Client: One glutamate stands out at this site. It lies on a helix of the target, the iron-only hydrogenase system regulator from unclassified Eubacteriales, and two loops of the starting nanobody converge on it. The sequence may be one domain of the protein.
Target sequence: MQKMIIAVKLNERKENSAKFQEVISNYGDIIKFRVGISGEEQKGLIMLCAEAENKVINNLTDDLKLINELSMNIMEAPV
Starting nanobody: QVQLQESGGGLVQAGGSLRLSCAASGNIFSLNIVGWYRQAPGKEREFVAAIIGESLTSYADSVKGRFTISRDNAKNTVYLQMNSLKPEDTAVYYCASNGRDYWGQGTQVTVSS

The two are predicted to dock like this:
Amino acid sequence: MQKMIIAVKLNERKENSAKFQEVISNYGDIIKFRVGISGEEQKGLIMLCAEAENKVINNLTDDLKLINELSMNIMEAPV
Amino acid sequence: QVQLQESGGGLVQAGGSLRLSCAASGNIFSLNIVGWYRQAPGKEREFVAAIIGESLTSYADSVKGRFTISRDNAKNTVYLQMNSLKPEDTAVYYCASNGRDYWGQGTQVTVSS
């Protein structure tokens, strides 16, 4: 069981937002928090907190990588 | 257990077209995300295209405008239409599902100049 912070940057708000929502809909049970950050230079920045086994976290991040031009950083959350 | 089977590969001249199929045994509808990947000899496997849900699609830059991914839920199948093929598209093509947990055996695509 791991708790991870996942930062995601989307390059287009509407189309990639729909793809993002479809991906994370498969992982609703493990996502504890989701926070979006607004700003011209930070458009499409979203922070996720997910808690699951490593395999499930990897499945989530692998699916997120299917979104074109998505940037992602992951860190272990303090527990 | 989900099994994926690719088909439709072959030898084609540059500029030609092929359609690949990814057929699933089992519950492909529980696999909301399906992608195509390819691996040329001596190279790492690379992303080609994905369908996310019913109709949302994502493509590698190298194939945009030439390749189209689609799904037919009645046939439990995902397709990759490959047009304007180039020699650099030569590879073994694999389909994979959600989180890349399930992979097919691959189908060879060879594009001659």
What surrounds that glutamate?

Consultant: It is target Glu22. Nearby on helices are target Ala18, Lys19, Val23 and Asp63, with oily Leu66 at a helix end and Ile67 and Asn68 in the loop after it. The binder is numbered sequentially along its chain, not by an antibody scheme. Structures and outcomes alike are computed by a model, not measured, so whether any design really binds is unknown.

Client: Start with Ser58Gly in CDR2. The serine's side chain hydrogen-bonds to target Asn68 and to the backbone of target Leu66. Predict the consequence for target engagement.

Consultant: Probably much weaker engagement, so the parent stays as it is. The model finds no dependable placement for the variant. Glycine has no side chain to make either hydrogen bond, which is the likely reason.

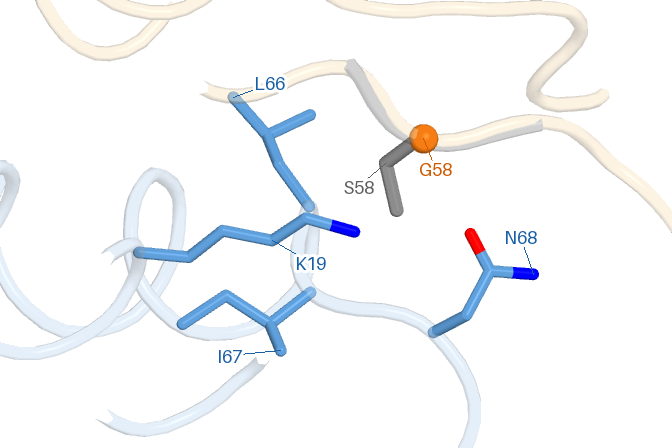
Ser58Gly laid onto the earlier design's pose, with the old side chain gray, the new one orange, and target Lys19, Leu66, Ile67 and Asn68 blue. These views use one predicted model apiece and draw its polar contacts as dashes; the text goes by what most predictions agree on, which may be fewer bonds.

Client: Next, Ile33Glu in CDR1. The isoleucine rests against target Val23 and Asp63. Is this replacement likely to hurt the interaction?

Consultant: Yes, it likely hurts it badly, and the parent is kept. Again no reliable pose emerges. The probable cause is a charged side chain where an oily one met target Val23.

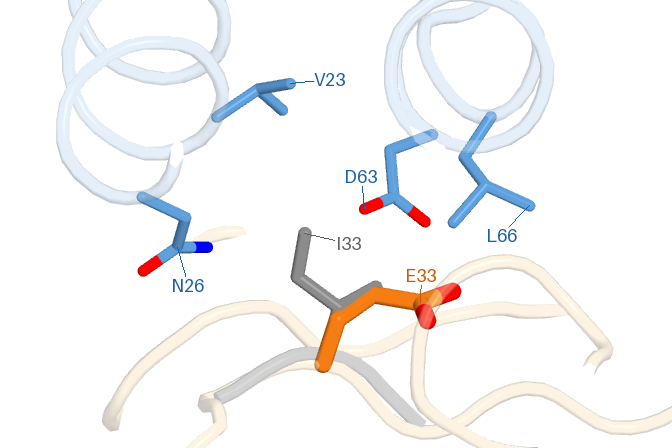
Ile33Glu laid onto the earlier design's pose, beside target Val23, Asn26, Asp63 and Leu66.

Client: Ile52Phe, in CDR2. The isoleucine contacts target Lys19 and Glu22. Would the replacement compromise the hold of the binder on the target?

Consultant: Unlikely; the hold would probably tighten, and this variant becomes the parent. Phe52 keeps both contacts and adds target Val23, Leu66 and Ile67. Elsewhere, binder Asn32 gains hydrogen bonds to target Ser25 and the backbone of target Glu22. A larger, oily aromatic ring plausibly covers more of this patch.

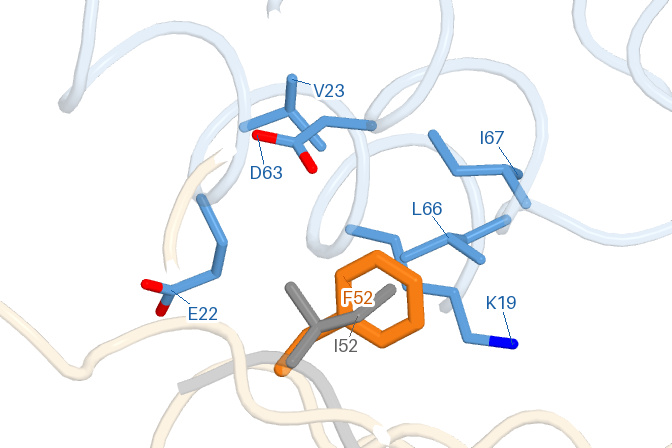
Ile52Phe with target Lys19, Glu22, Val23, Asp63, Leu66 and Ile67.

Client: Now three CDR2 replacements together: Phe52Tyr, Leu56Val and Tyr59Trp. Phe52 has the contacts you just described, Leu56 sits against target Ala18 and Lys19, and Tyr59 only grazes target Asn68. Can the set be regarded as beneficial?

Consultant: No, it is predicted to be strongly detrimental, so the parent with Phe52 remains. The model loses confidence in the whole pose. Tyr52 brings a polar hydroxyl to a largely oily contact, which may contribute, but the three changes can't be separated.

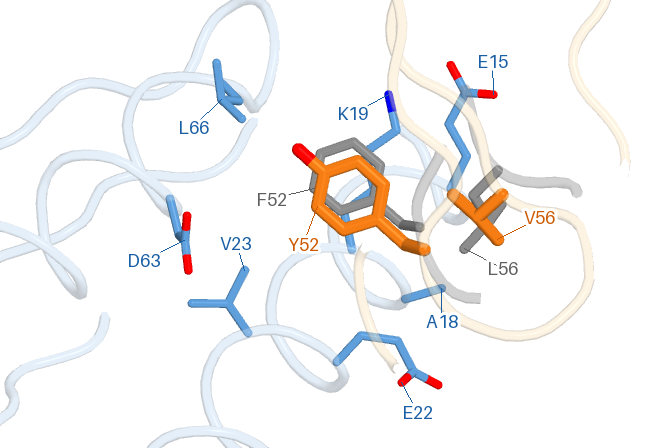
Phe52Tyr and Leu56Val with target Glu15, Ala18, Lys19, Glu22, Val23, Asp63 and Leu66.

Client: Phe52Met with Thr57Ile. Phe52 spans target Lys19, Glu22, Val23, Leu66 and Ile67, while the backbone at Thr57 hydrogen-bonds to target Lys19. Tighter, looser, or the same binding?

Consultant: Much looser, by prediction; the parent is unchanged. Met52 still reaches target Lys19, Glu22 and Leu66 but loses Val23 and Ile67. The backbone hydrogen bond at 57 survives. The narrower reach of Met52 is a reasonable suspect, though Thr57Ile could share the blame.

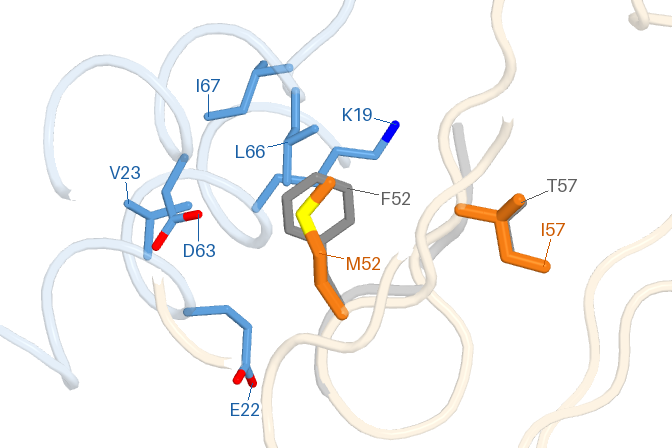
Phe52Met and Thr57Ile with target Lys19, Glu22, Val23, Asp63, Leu66 and Ile67.

Client: Thr57Ile again, now with Asn98Asp in CDR3. Thr57 offers that same backbone hydrogen bond, and Asn98 lightly touches target Asn26, Tyr27 and Asp63. Affinity-enhancing, affinity-reducing, or affinity-neutral?

Consultant: Affinity-reducing, by prediction, and the parent stands. Ile57 keeps the backbone bond, and Asp98 now contacts and hydrogen-bonds to target Asn26. Binder Asn32, however, loses its bond to the backbone of target Glu22. A negative charge near target Asp63 may be unfavorable, but neither replacement is isolated.

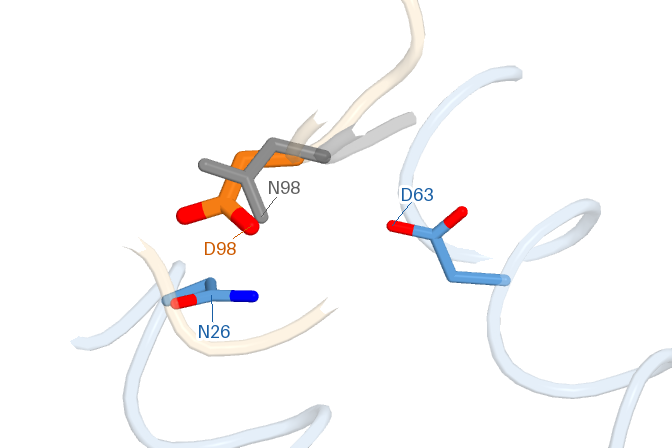
Asn98Asp with target Asn26 and Asp63.

Client: Three in CDR2: Phe52Asp, Gly53Ser and Thr57Leu. Phe52 covers the oily patch, Gly53 brushes target Glu22, and Thr57 holds target Lys19 through its backbone. What is the predicted consequence?

Consultant: Probably far weaker engagement, with no trustworthy pose, so the parent is retained. Asp52 would put a negative charge near target Glu22 and remove the ring from its oily neighbors. That is a likely contributor, not a proven sole cause.

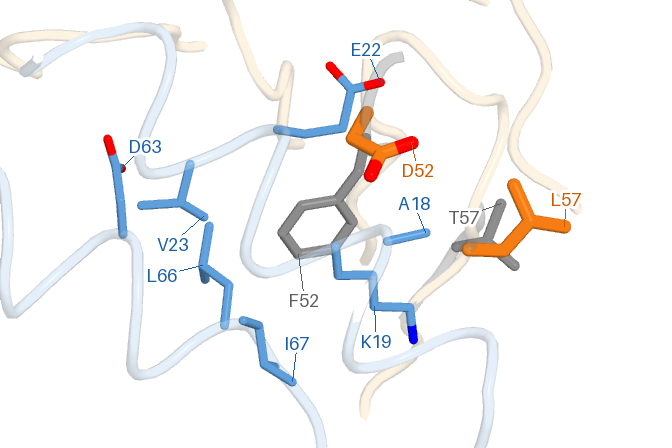
Phe52Asp and Thr57Leu laid onto the earlier design's pose, with target Lys19, Glu22, Leu66 and neighboring residues.

Client: A single CDR3 replacement, Gly99Phe. The glycine's backbone hydrogen-bonds to target Asp63. Is the change likely to hurt the interaction?

Consultant: No, the interaction probably stays about the same, and the parent is not replaced. Phe99 makes only light contact with target Asn26, Tyr27, Lys55 and Asn59. The backbone bond to target Asp63 goes, as does binder Asp101's hydrogen bond to target Asn59. New touches and lost bonds may roughly cancel.

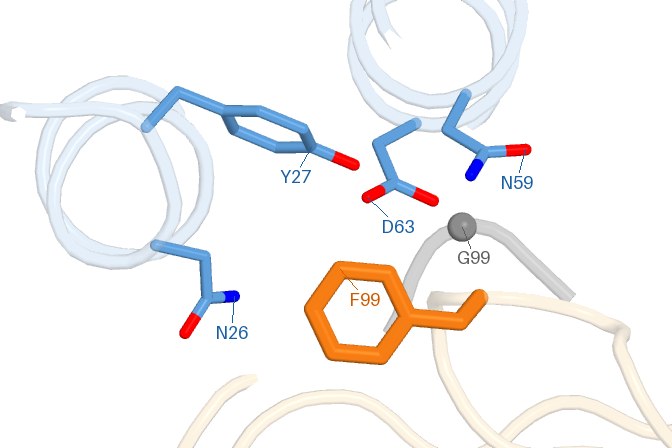
Gly99Phe with target Asn26, Tyr27, Asn59 and Asp63.

Client: Ile33Lys, Phe52Ser and Leu56Tyr together. Ile33 meets target Val23 and Asp63, Phe52 covers the oily patch, and Leu56 lies on target Ala18 and Lys19. Would this compromise the binder's hold?

Consultant: Yes, likely compromising it severely; the parent carries on. No credible pose is left. Lys33 and Ser52 both put polar chemistry where oily side chains sat, which may explain much of it, but the set doesn't show which change matters most.

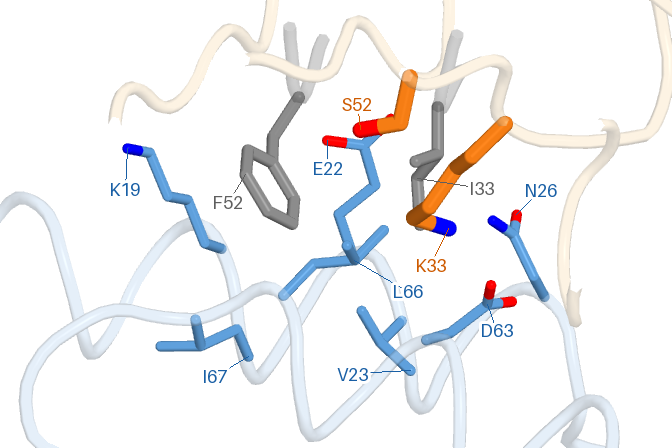
Phe52Ser and Ile33Lys with target Lys19, Glu22, Val23, Asn26, Asp63, Leu66 and Ile67.

Client: Leu56Phe with Arg100Ala. Leu56 contacts target Ala18 and Lys19; Arg100, in CDR3, lies against target Asp62. Is the pair beneficial?

Consultant: No, it is predicted to be detrimental, and the parent holds its place. Phe56 adds target Glu15 to its contacts, while Ala100 has no lasting contact. Losing a positive side chain beside target Asp62 may outweigh the extra reach at 56, though the pair leaves that unsettled.

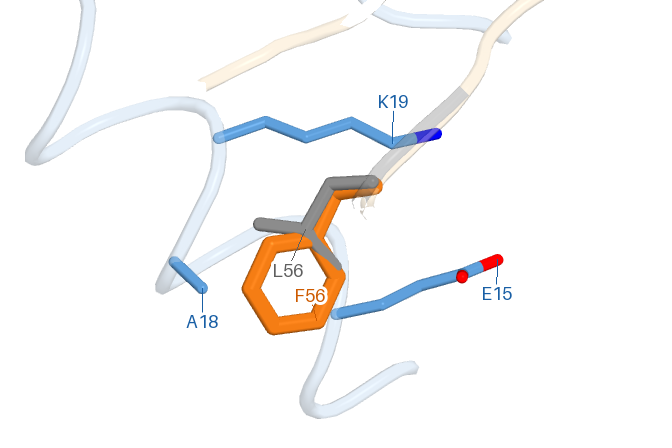
Leu56Phe with target Glu15, Ala18 and Lys19.

Client: Thr57Phe, Gly99Phe and Asp101Gly. The backbones of Thr57 and Gly99 hydrogen-bond to target Lys19 and Asp63 respectively, and Asp101 hydrogen-bonds to target Asn59. Give a verdict.

Consultant: Tighter, by prediction, and this variant becomes the parent. Both backbone bonds persist, and Phe99 now sits firmly against target Asn26 and Tyr27. Gly101 makes no lasting contact. Binder Asn98 gains a backbone bond to target Asn59, and Tyr37 reaches target Leu66; Ile33 trades target Asp63 for Glu22, and Arg100 leaves target Asp62. An aromatic side chain suits the neighborhood of target Tyr27, but Gly99Phe alone was neutral, so the gain needs at least one of its partners.

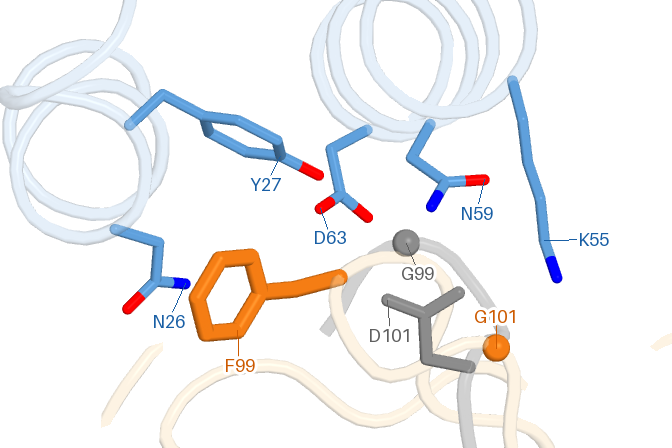
Gly99Phe and Asp101Gly with target Asn26, Tyr27, Lys55, Asn59 and Asp63.

Client: Asn32His, Phe52Met and Phe99Ile. In the new parent, Asn32 hydrogen-bonds to target Asn26 and to both the side chain and backbone of target Glu22. Phe52 spans its usual patch, and Phe99 meets target Asn26 and Tyr27. How would you categorise the set?

Consultant: Strongly affinity-reducing, by prediction; the parent is kept. His32 retains a hydrogen bond to target Glu22 and contacts Asn26. Met52 again loses target Val23 and Ile67, and Ile99 loses Tyr27. Binder Tyr37 and Ala50 also let go of target Leu66. Giving up two aromatic rings fits the result, without showing which loss matters more.

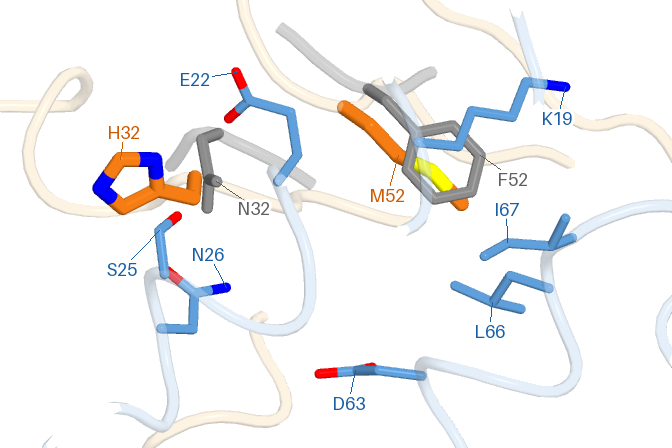
Phe52Met and Asn32His with target Lys19, Glu22, Ser25, Asn26, Asp63, Leu66 and Ile67.

Client: Asn32Tyr, Gly53Tyr and Tyr59Ser. Asn32 has the hydrogen bonds just described, Gly53 brushes target Glu22, and the backbone of Tyr59 hydrogen-bonds to target Asn68. What would you predict?

Consultant: Probably much weaker engagement, leaving the parent in place. Tyr32 merely grazes target Glu22 and Asn26, and Ser59 has no lasting contact. Tyr53 does gain a backbone hydrogen bond to target Glu22. Contacts from binder Tyr37, Phe52 and Leu56 also shrink. The lost hydrogen bonds are a plausible cause, but the three changes remain entangled.

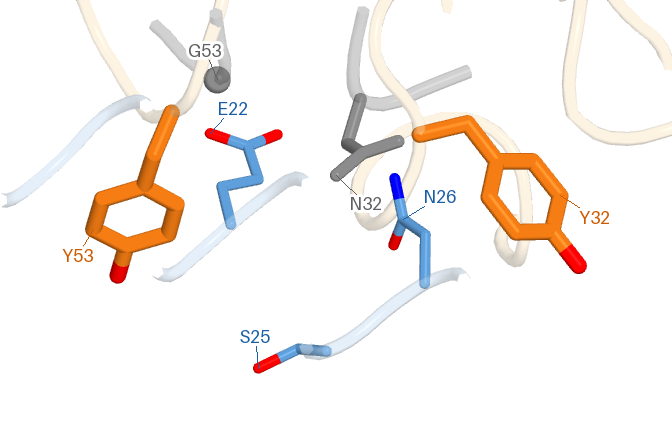
Asn32Tyr and Gly53Tyr with target Glu22, Ser25 and Asn26.

Client: Phe52Trp, Leu56Met and Ser58Trp. Phe52 covers the oily patch, and Leu56 touches target Glu15, Ala18 and Lys19. Ser58 hydrogen-bonds to target Lys19, Asn68 and the backbone of Leu66. Is this likely to hurt the interaction?

Consultant: Yes, severely, by prediction, and the parent survives. The model cannot place the variant with confidence. Trp58 substitutes bulk for a small hydrogen-bonding side chain, a likely problem, though the other two replacements may add to it.

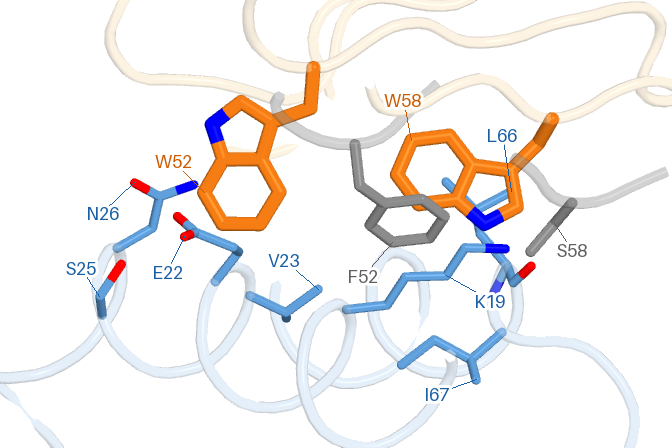
Phe52Trp and Ser58Trp with target Lys19, Glu22, Val23, Ser25, Asn26, Leu66 and Ile67.

Client: Asn32Asp alone. Asn32 hydrogen-bonds to target Asn26 and to the side chain and backbone of target Glu22. Does the replacement compromise the hold?

Consultant: Unlikely; the hold probably stays about the same, and the parent is not replaced. Asp32 makes no lasting contact, as might be expected for a negative side chain facing target Glu22. The backbone of Phe99 gains a hydrogen bond to target Tyr27. The contacts don't fully explain why so much can be lost at 32 at so little predicted cost.

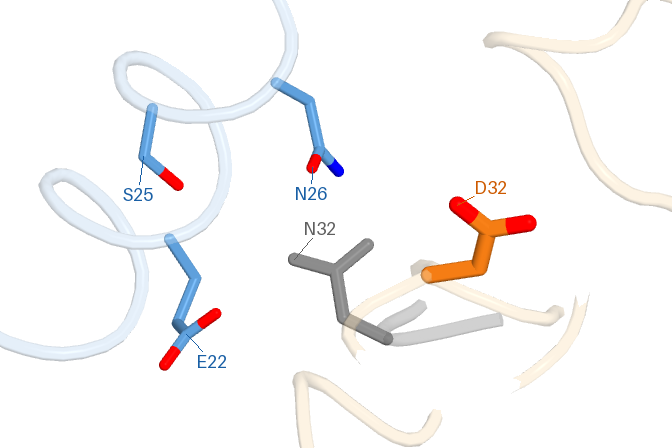
Asn32Asp with target Glu22, Ser25 and Asn26.

Client: Ile33Lys, Phe57Asn and Tyr59Asn. Ile33 contacts target Glu22 and Val23, while the backbones of Phe57 and Tyr59 hydrogen-bond to target Lys19 and Asn68. Is the set beneficial?

Consultant: No, it is predicted to be strongly detrimental; the parent remains. No pose is convincing. Lys33 puts a charge against target Val23, the likeliest trouble, though this set cannot isolate it.

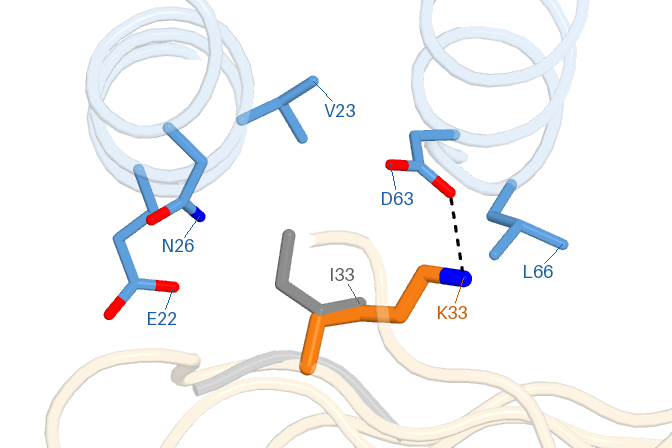
Ile33Lys with target Glu22, Val23, Asn26, Asp63 and Leu66.

Client: Gly53Arg with Arg100Gly. Gly53 barely meets target Glu22, and Arg100 has no lasting contact in this parent. Tighter, looser, or the same?

Consultant: Tighter, by prediction, and the variant becomes the parent. Arg53 lies against target Glu22 and forms a salt bridge with it. Gly100 lightly touches target Asn59, while Phe52 gives up target Val23. Opposite charges at 53 and target Glu22 are the likely benefit, though Arg100Gly was not tested apart.

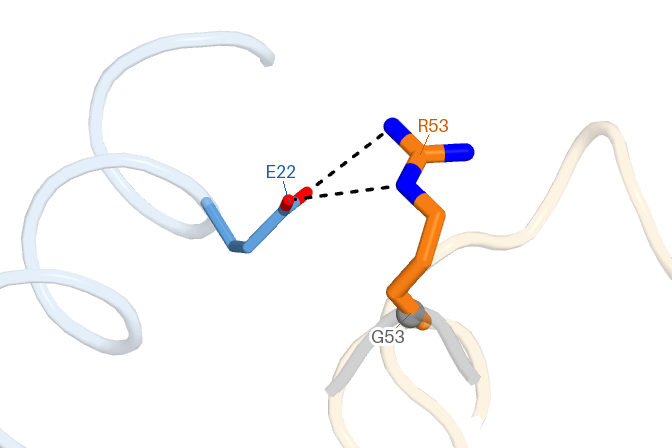
Gly53Arg with target Glu22.

Client: Leu56Tyr and Asn98Val. Leu56 touches target Glu15, Ala18 and Lys19. Asn98 contacts target Asp62 and Asp63, hydrogen-bonds to Asp63, and makes a backbone bond to target Asn59. Which category?

Consultant: Affinity-reducing, by prediction, so the parent stands. Tyr56 keeps all three contacts. Val98 keeps its backbone bond but loses the hydrogen bond to target Asp63, which a valine side chain cannot make. Arg53 gains a backbone bond to target Glu22, while Asn32 loses all its hydrogen bonds. The change at 98 is the likelier culprit, but the pair is not separated.

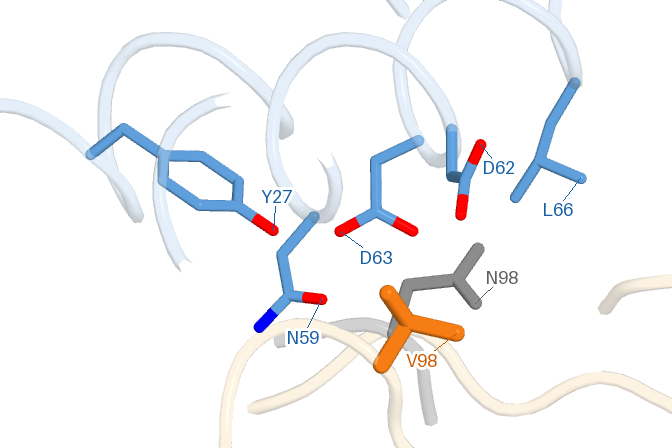
Asn98Val with target Tyr27, Asn59, Asp62, Asp63 and Leu66.

Client: Which design stands as the overall best?

Consultant: The parent carrying Ile52Phe, Gly53Arg, Thr57Phe, Gly99Phe, Arg100Gly and Asp101Gly. It is predicted to bind far more strongly than the starting nanobody.
Final design: QVQLQESGGGLVQAGGSLRLSCAASGNIFSLNIVGWYRQAPGKEREFVAAIFRESLFSYADSVKGRFTISRDNAKNTVYLQMNSLKPEDTAVYYCASNFGGYWGQGTQVTVSS

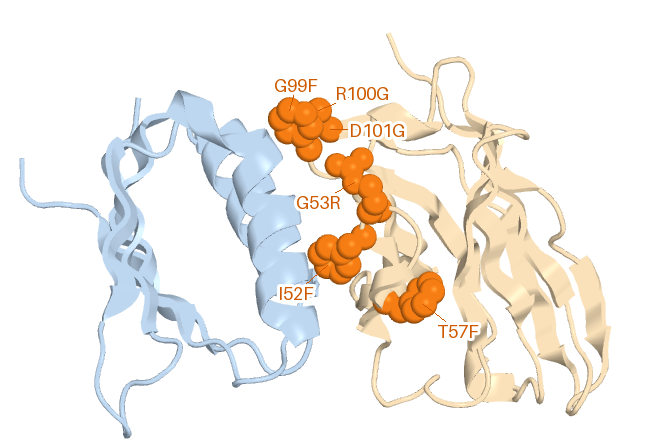
The whole final complex, with the target pale blue, the binder pale orange, and the side chains that differ from the start shown as orange spheres.

Client: So what does this target want from a binder?

Consultant: The predictions favor an oily CDR2 center with polar contacts around it. Position 52 wants phenylalanine, over target Lys19, Glu22, Leu66 and Ile67. Tyrosine, methionine, aspartate, serine and tryptophan all appear there in much weaker variants, though always with other changes. Position 33 wants an oily side chain near target Val23: glutamate fails alone, and lysine appears in two failing sets.

Position 58 wants a small side chain that hydrogen-bonds, as serine does. Glycine fails alone, and tryptophan fails in company. At 53, arginine is favored opposite target Glu22, with the caution that it arrived together with Arg100Gly. In CDR3, phenylalanine at 99 suits target Asn26 and Tyr27 but needs the right surroundings, since alone it changed little. Asparagine at 98 looks worth keeping, as both aspartate and valine came in weaker pairs.

Leucine at 56 also looks sound, though no replacement there was tested alone. At 57, the backbone bond to target Lys19 persists with threonine, isoleucine or phenylalanine, so that bond alone doesn't decide the outcome. Asparagine at 32 makes many hydrogen bonds, yet aspartate is predicted to do about as well. Above all, avoid charge at 33, avoid losing the ring at 52, and avoid losing the hydrogen-bonding side chain at 58.